A binder for this site has to cover a surface that is greasy and charged at once. The target, a core-binding (CB) domain-containing protein from Pseudoalteromonas, presents helices and loops in which aromatic and aliphatic side chains lie among lysines, arginines and small polar groups. Covering a hydrophobic group releases water favorably, but covering a polar one has a cost unless the binder supplies a partner for it.

Target sequence: MSYSPFLESVRVELRTKHYSPKTKKSYLYWIKGYILFNDKKYPDEMGNREIERFLNHLAVNRAVSAATQNQALCAIIFLYRFVIKRDIKGLNYSFSKRDIALPTVLSADEAYR

Starting minibinder: MIKLVRKEGDFALYYAIGESGIEYELIVMYDDNDKKYVIQIYDLTEDEDDPEDVIVLAGFDSIEEAVEYAVKNYVK

The two are predicted to dock like this:
């Protein structure tokens, strides 16, 4: 499968699942980055190792925030679950240490209506 | 206002409008590595062209918990 038709299949799935134009742009941004980082391998030929390498690169080499790393992870989960039709489990990667995780944890514990 | 758009197991997509009229897309996914839910909050009313413009919150025990927290604290 060539790169361009594959990305079109991702766009179709995002449209079918009723994602907003903004989210489609963000997810395609991350999915393109993931594929390019792994030498344009097709995602159906990639797995945990390739995903871990990309996430580790974001945290260590690009020093992105935890929020940014999590956004990339969510785009990759979408790719595999809904486009490739394979659940991703058991990832082992370095979490970004730049974001404050405490507000998320505290807010989850304190989030009541 | 909040509306469930699609729910498939441990995934959910919501649309919300805050009191200020700002429109949001809320995307909840399960992170099997963390064993917790993650929610992404996209502001749909802006005209900025930044693909990384998102709020991401993690550490929730359920879809409902994540959505309630996001609506309370971020949907304006």
């Amino acid at each position: 499968m060539s790169y361009s038709p594959f990305l079109e299949s991702v766009r179709v799935e995002l449209r079918t699942k009723h994602y907003s134009p903004k989210t489609k742009k963000s997810y395609l941004y991350w999915i393109k980055g993931y594929i390019l980082f792994n030498d344009k391998k097709y995602p159906d030929e990639m797995g945990n190792r390739e995903i871990e390498r990309f996430l580790n690169h974001l945290a260590v080499n690009r020093a992105v925030s935890a929020a940014t790393q999590n956004q990339a992870l969510c785009a990759i989960i979408f790719l595999y679950r809904f486009v490739i039709k394979r659940d991703i489990k058991g990832l082992n990667y370095s979490f970004s240490k730049r974001d404050i995780a405490l507000p998320t944890v505290l807010s989850a514990d304190e989030a009541y209506r | 206002m909040i509306k469930l758009v699609r729910k498939e197991g441990d995934f959910a997509l919501y649309y919300a409008i805050g009191e200020s009229g700002i429109e949001y897309e809320l995307i909840v996914m399960y992170d099997d590595n963390d064993k917790k839910y993650v929610i992404q909050i996209y502001d749909l009313t802006e005209d900025e062209d930044d693909p990384e413009d998102v709020i991401v919150l993690a550490g929730f025990d359920s879809i409902e918990e994540a959505v309630e927290y996001a609506v309370k604290n971020y949907v304006k």

The starting design, 76 residues long, meets the target with its strands and connecting loops. Each mutant is made from the working design, the best so far, and compared with it. All structures and binding outcomes here are computational estimates, and none has been measured.

In the presence of P51L, predicted binding to the target is diminished. The binder's loop residue Pro51 lies against target Tyr29, and its backbone hydrogen-bonds to target Ser26 and Gln71. Leucine keeps the bond to Gln71 but only leans on Ser26, and both it and the neighboring binder Glu52 lose hold of Tyr29. Proline restricts the backbone, so its rigidity may be what positions this loop.

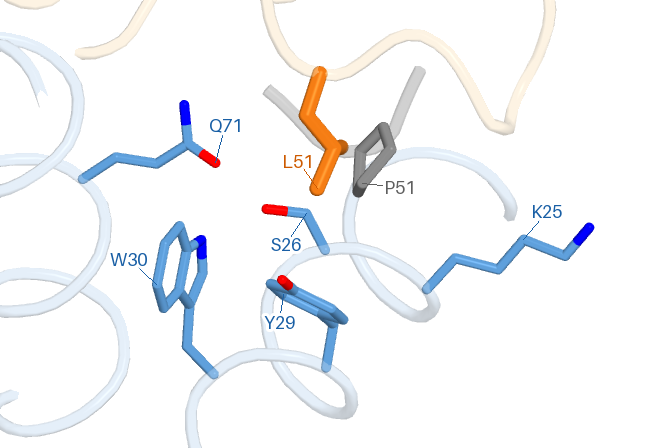
P51L near target Ser26, Tyr29 and Gln71, with the old side chain in gray, the new one in orange and target residues in blue. Throughout, dashed lines are the polar contacts of just the one model drawn; a bond that most other predictions lack is treated as absent in the text.

Relative to the working design, E8L/N33I is predicted to disfavor complex formation. Leucine in the binder's first strand gives up the salt bridge from Glu8 to target Lys17 for nonpolar contact with Lys17 and Phe82. Loop residue 33, previously at the fringe, now rests on target Leu91 and Ser94. The added hydrophobic contact may not repay the lost charge pair, though the binder also shifts and neither substitution is tested alone.

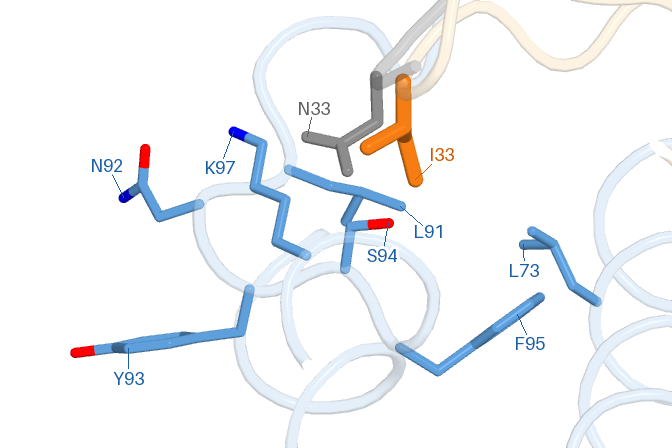
N33I beside target Leu91, Tyr93, Ser94 and Phe95.

For binding to the target, P51S/Y69G is predicted to be very harmful, and no reliable arrangement of the complex emerges. Serine removes the proline's constraint, while glycine replaces a helical tyrosine that only grazes target Pro103. Glycine tends to destabilize helices, so the damage could lie in the binder's fold as well as its loop.

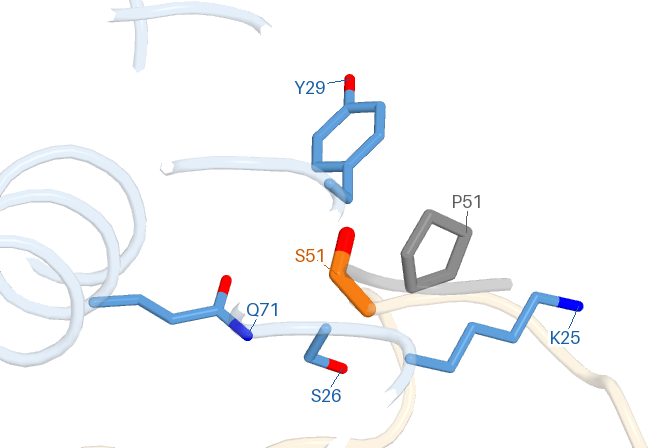
P51S, overlaid on the earlier design's pose, near target Ser26, Tyr29 and Gln71.

Q40F/G59I/K72F, compared with the working design, is predicted to reduce affinity sharply. Binder Gln40, on the fourth strand, normally hydrogen-bonds to target Tyr27 and fits against Tyr27 and Cys74. Phenylalanine is bulkier and cannot make that bond. Binder Gly59 and Lys72 have little or no target contact, but large hydrophobic replacements could disturb the fold. Without a dependable model of the complex, these explanations cannot be separated.

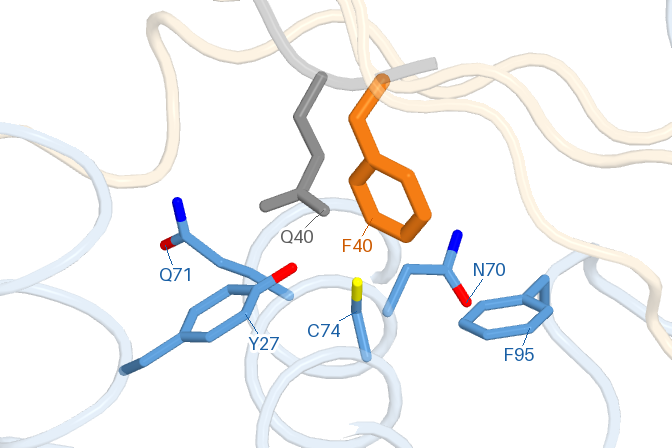
Q40F among target Tyr27, Gln71, Cys74 and Phe95.

F11R is a large predicted loss for binding, leaving the binder without a well-defined placement. Here a single substitution is responsible. Phe11, on the second strand, nestles against the rings of target Tyr19 and Phe82. Arginine would bring a charge into this aromatic patch, close to target Arg81, so poor burial and repulsion are both plausible causes.

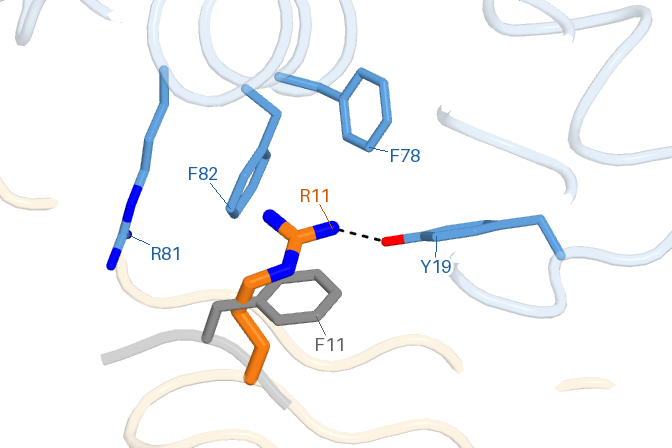
F11R beside target Tyr19, Phe78, Arg81 and Phe82.

Carrying E25H/Y42H/E65L, the binder is severely impaired in predicted binding, and its docking becomes uncertain. Glu25, on the third strand, hydrogen-bonds to the backbone of target Ser20 and the hydroxyls of Ser20 and Thr23, a network that histidine is unlikely to reproduce. Binder Tyr42, which lies over target Lys22 and Thr23 and bonds to Gln71, becomes a smaller, more polar ring. Binder Glu65 is outside the interface, making the histidines the likelier culprits.

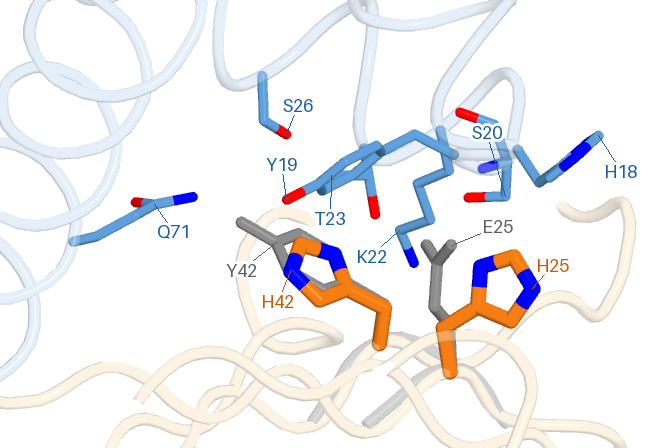
E25H and Y42H, overlaid on the earlier design's pose, near target Ser20, Lys22, Thr23 and Gln71.

In the presence of D32G/Q40M/F60V, binding appears diminished in the prediction. Methionine fills the space beside target Tyr27, Gln71 and Cys74 but lacks the glutamine's hydrogen bond to Tyr27. Glycine abandons the loop's contact with target Lys89, and valine at 60 merely brushes target Thr104. Leaving the Tyr27 hydroxyl without its partner is one possible cost among several.

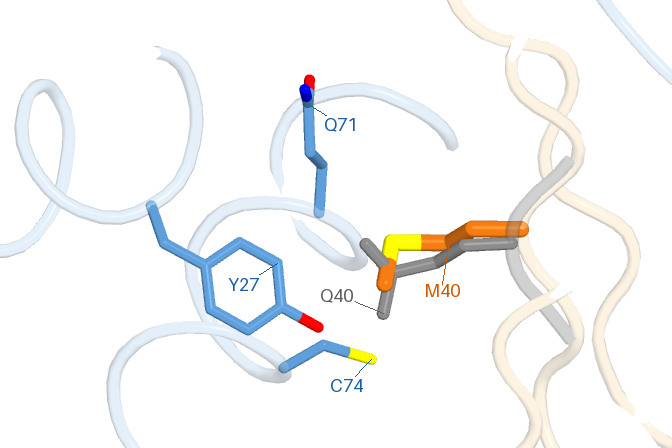
Q40M against target Tyr27, Gln71 and Cys74.

Relative to the working design, L13A seems to leave modelled complex formation about the same. Leu13, on the second strand, only skims target Lys17, His18 and Tyr19, and alanine withdraws from them. The hydrogen bond from binder Tyr42 to target Gln71 and the salt bridge from binder Asp53 to target Lys22 also disappear, suggesting that neither is essential. The working design stays as it is.

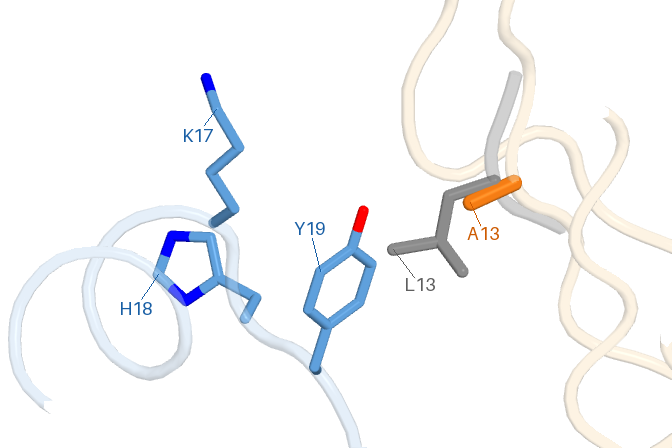
L13A near target Lys17, His18 and Tyr19.

For binding to the target, Q40M/E46K is predicted to be very harmful. Methionine again forfeits the bond to target Tyr27. Lysine replaces the loop's salt bridge to target Lys22 with a like charge, and binder Glu52 also lets go of target Tyr29. The loss exceeds that of the previous Q40M mutant, which hints at the charge reversal, although the accompanying substitutions differ.

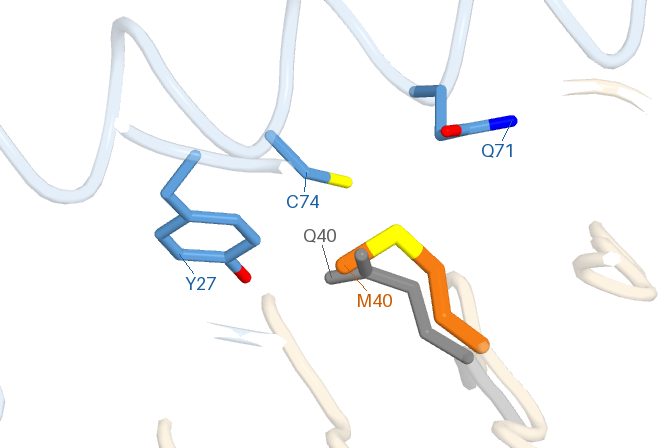
Q40M with target Tyr27, Gln71 and Cys74.

D43V, compared with the working design, is predicted to roughly preserve affinity. This fourth-strand residue hydrogen-bonds to target Lys22 through its backbone, which valine does equally well. A main-chain contact can survive a complete change of side-chain chemistry. With no clear gain, the substitution is not kept.

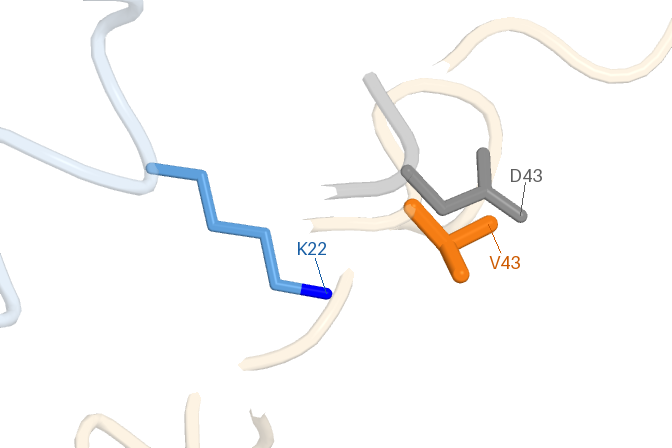
D43V next to target Lys22.

E8I/E25Q/V38D is a large predicted loss for binding, with no trustworthy bound model. Isoleucine cannot form the salt bridge to target Lys17. Glutamine keeps the shape of binder Glu25 but exchanges a charged oxygen, a strong acceptor for target Ser20 and Thr23, for a donor group. Aspartate puts a charge on the fourth strand near target Cys74. Any of these could account for the result.

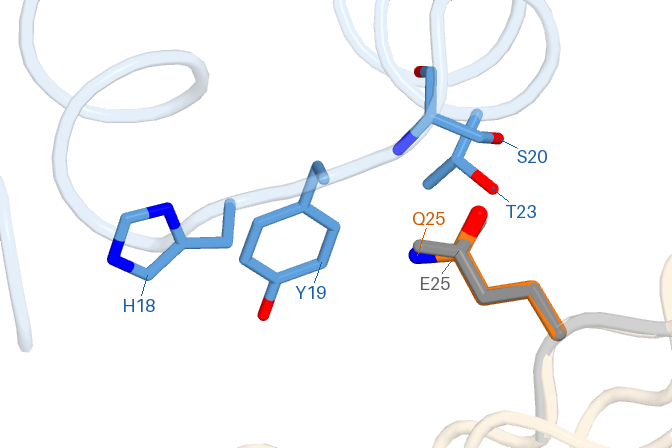
E25Q, overlaid on the earlier design's pose, near target Tyr19, Ser20 and Thr23.

Carrying Y42F, the binder is improved in predicted binding. Removing the hydroxyl ends the hydrogen bond to target Gln71, and the ring moves from Lys22 and Thr23 to sit against Thr23, Ser26 and Tyr27. The salt bridge from binder Asp53 to target Lys22 goes too. The inference is that a snugly seated nonpolar ring is worth more here than the polar contact. This mutant becomes the working design.

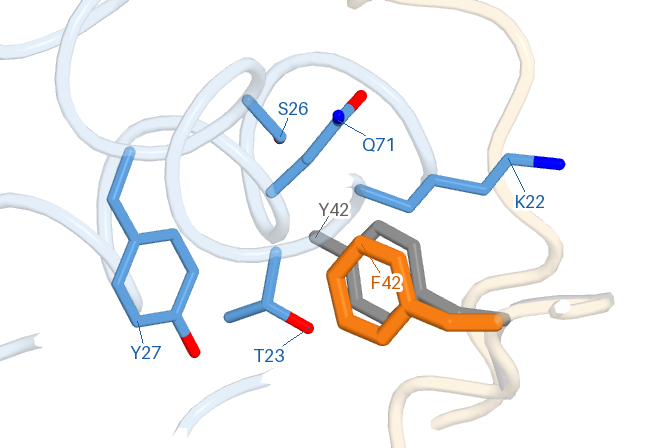
Y42F among target Lys22, Thr23, Ser26, Tyr27 and Gln71.

In the presence of R6K/E52Y, predicted binding is enhanced. On the first strand, lysine keeps the arginine's contact with target Lys17 and adds His18. Binder Glu52 by now only grazes target Thr68, and the tyrosine replacing it finds no consistent partner. The whole binder shifts, so these small local changes do not settle where the gain comes from. Both substitutions are carried forward.

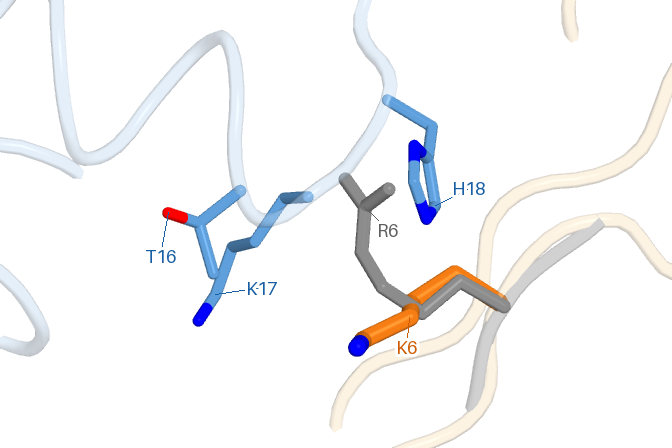
R6K near target Thr16, Lys17 and His18, with the old binder overlaid on the new pose.

Relative to the working design, D31N/D50S/D53S is predicted to favor complex formation. Residue 31, on the third strand, trades contact with target Phe95 for Ile77, where a neutral amide may be easier to bury than a carboxylate. Loop positions 50 and 53 make no lasting target contact before or after, though removing their charges might ease repulsion within an acidic loop. The credit belongs to the set, and all three enter the working design.

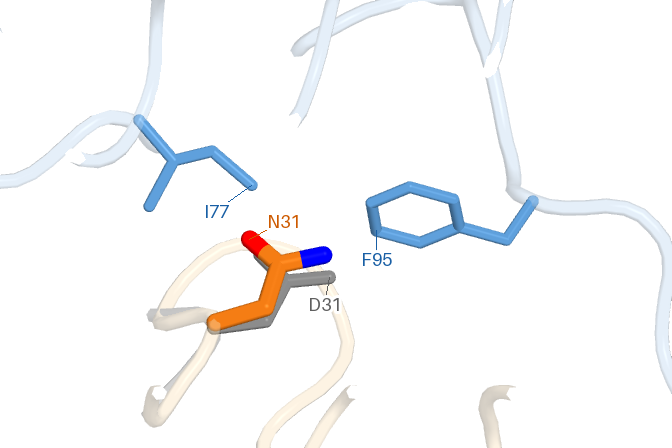
D31N beside target Ile77 and Phe95.

For binding to the target, F11M/E48D is predicted to be very harmful. Methionine still reaches target Lys17 and Phe82 but loses the phenylalanine's contact with Tyr19, and binder Met29 parts from Phe82. The loop aspartate at 48 only just reaches target Lys22. Read alongside F11R, this suggests that position 11 needs a broad aromatic ring, and that hydrophobicity alone is insufficient.

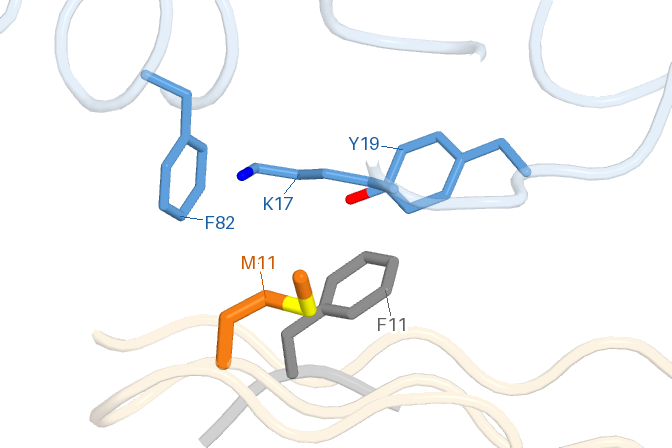
F11M against target Lys17, Tyr19 and Phe82.

E46S, compared with the working design, is predicted to leave affinity about level. Binder Glu46 now has only a marginal contact with target Lys22, and serine makes a backbone hydrogen bond to it. The negative charge seems dispensable at this stage, so any harm from the earlier E46K may have come from adding a positive one. Glu46 stays.

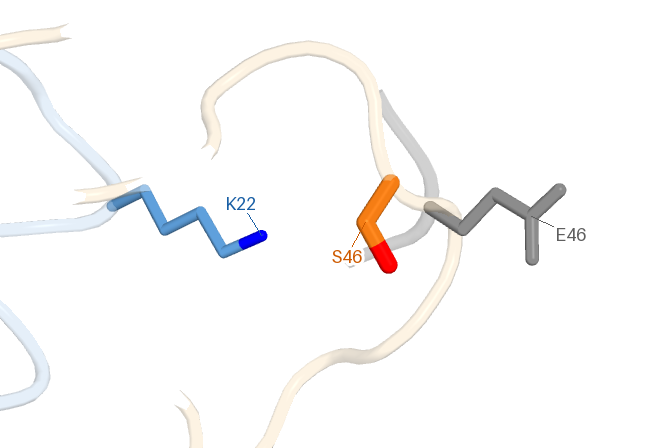
E46S next to target Lys22.

V5I/L13V is a large predicted loss for binding. In the first strand, position 5 loses its contact with target His18, while Val13 still touches target Tyr19, as Leu13 now does. Farther away, binder Met29 leaves target Phe82 and binder Asp32 loses a salt bridge to target Arg81. The sheet may sit differently, but the local contacts do not explain so large an effect.

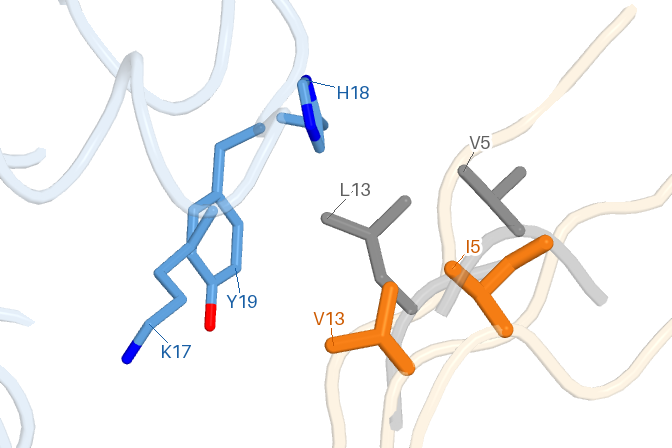
L13V and V5I near target Lys17, His18 and Tyr19.

Carrying V5I/L13V/D32A, the binder is impaired in predicted binding, though less severely than with V5I/L13V alone. Ile5 and Val13 keep their contacts with target His18 and Tyr19, while binder Lys6 leaves target Lys17 and Met29 leaves Ile77. Alanine at 32 gives up the salt bridge to target Arg81 but also removes a like charge beside target Asp87. That relief may explain why D32A softens the loss in this background. None of the three is kept.

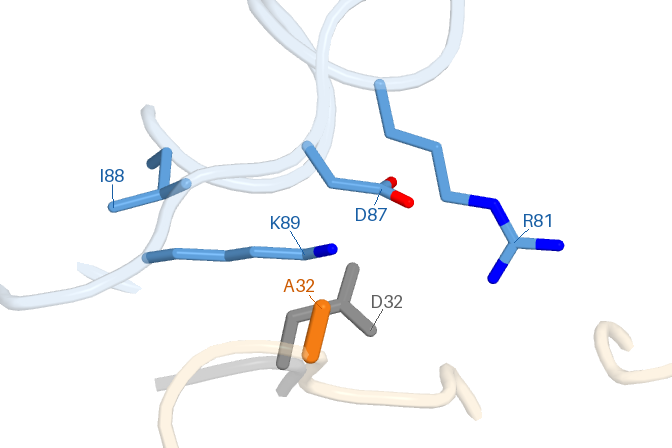
D32A near target Arg81, Asp87, Ile88 and Lys89.

The best design overall carries R6K/D31N/Y42F/D50S/E52Y/D53S. It is predicted to bind far better than the starting design, and its interface is modelled with confidence.

Final minibinder: MIKLVKKEGDFALYYAIGESGIEYELIVMYNDNDKKYVIQIFDLTEDEDSPYSVIVLAGFDSIEEAVEYAVKNYVK

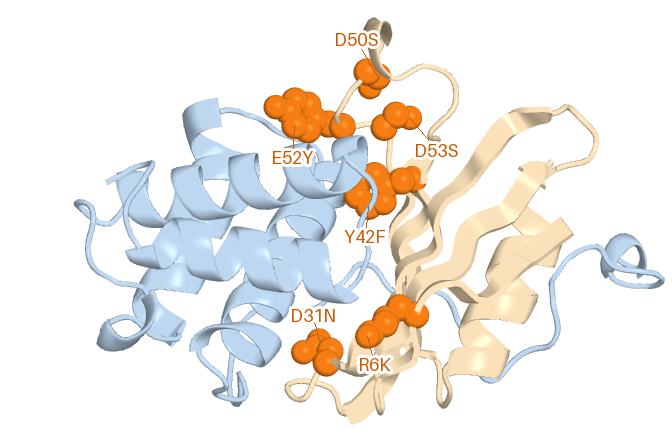
The whole final complex, with the target in pale blue, the binder in pale orange and the side chains that differ from the start as orange spheres.

For this target, the predictions favor a sheet with well-seated aromatic rings. The clearest evidence supports phenylalanine at binder position 11, against target Tyr19 and Phe82, and at 42, against target Thr23, Ser26 and Tyr27. In the final model, binder Ile27 also covers target Tyr19 and Thr23, Met29 covers Cys74, Ile77, Phe78 and Phe82, and Val38 and Val56 meet Cys74 and Phe95.

Around these, the predictions favor specific polar partners: binder Glu25 for target Ser20 and Thr23, Gln40 for Tyr27, and Glu8 for Lys17. Every mutant altering them fares worse, although each carries other substitutions too. Binder Asp10 pairs with target Arg81, and Asn33 bonds to the backbone of the target loop from Ile88 to Tyr93. Neutral residues at binder positions 31, 50 and 53 are favored as a group, as is Lys6 together with Tyr52, and positions 43 and 46 have some freedom.

The predictions argue against a charged or flexible side chain at binder position 11, replacing Pro51 with leucine, combining Ile5 with Val13, and probably placing a positive charge beside target Lys22. They also discourage exchanging a well-matched polar group for a hydrophobic one simply to add contact.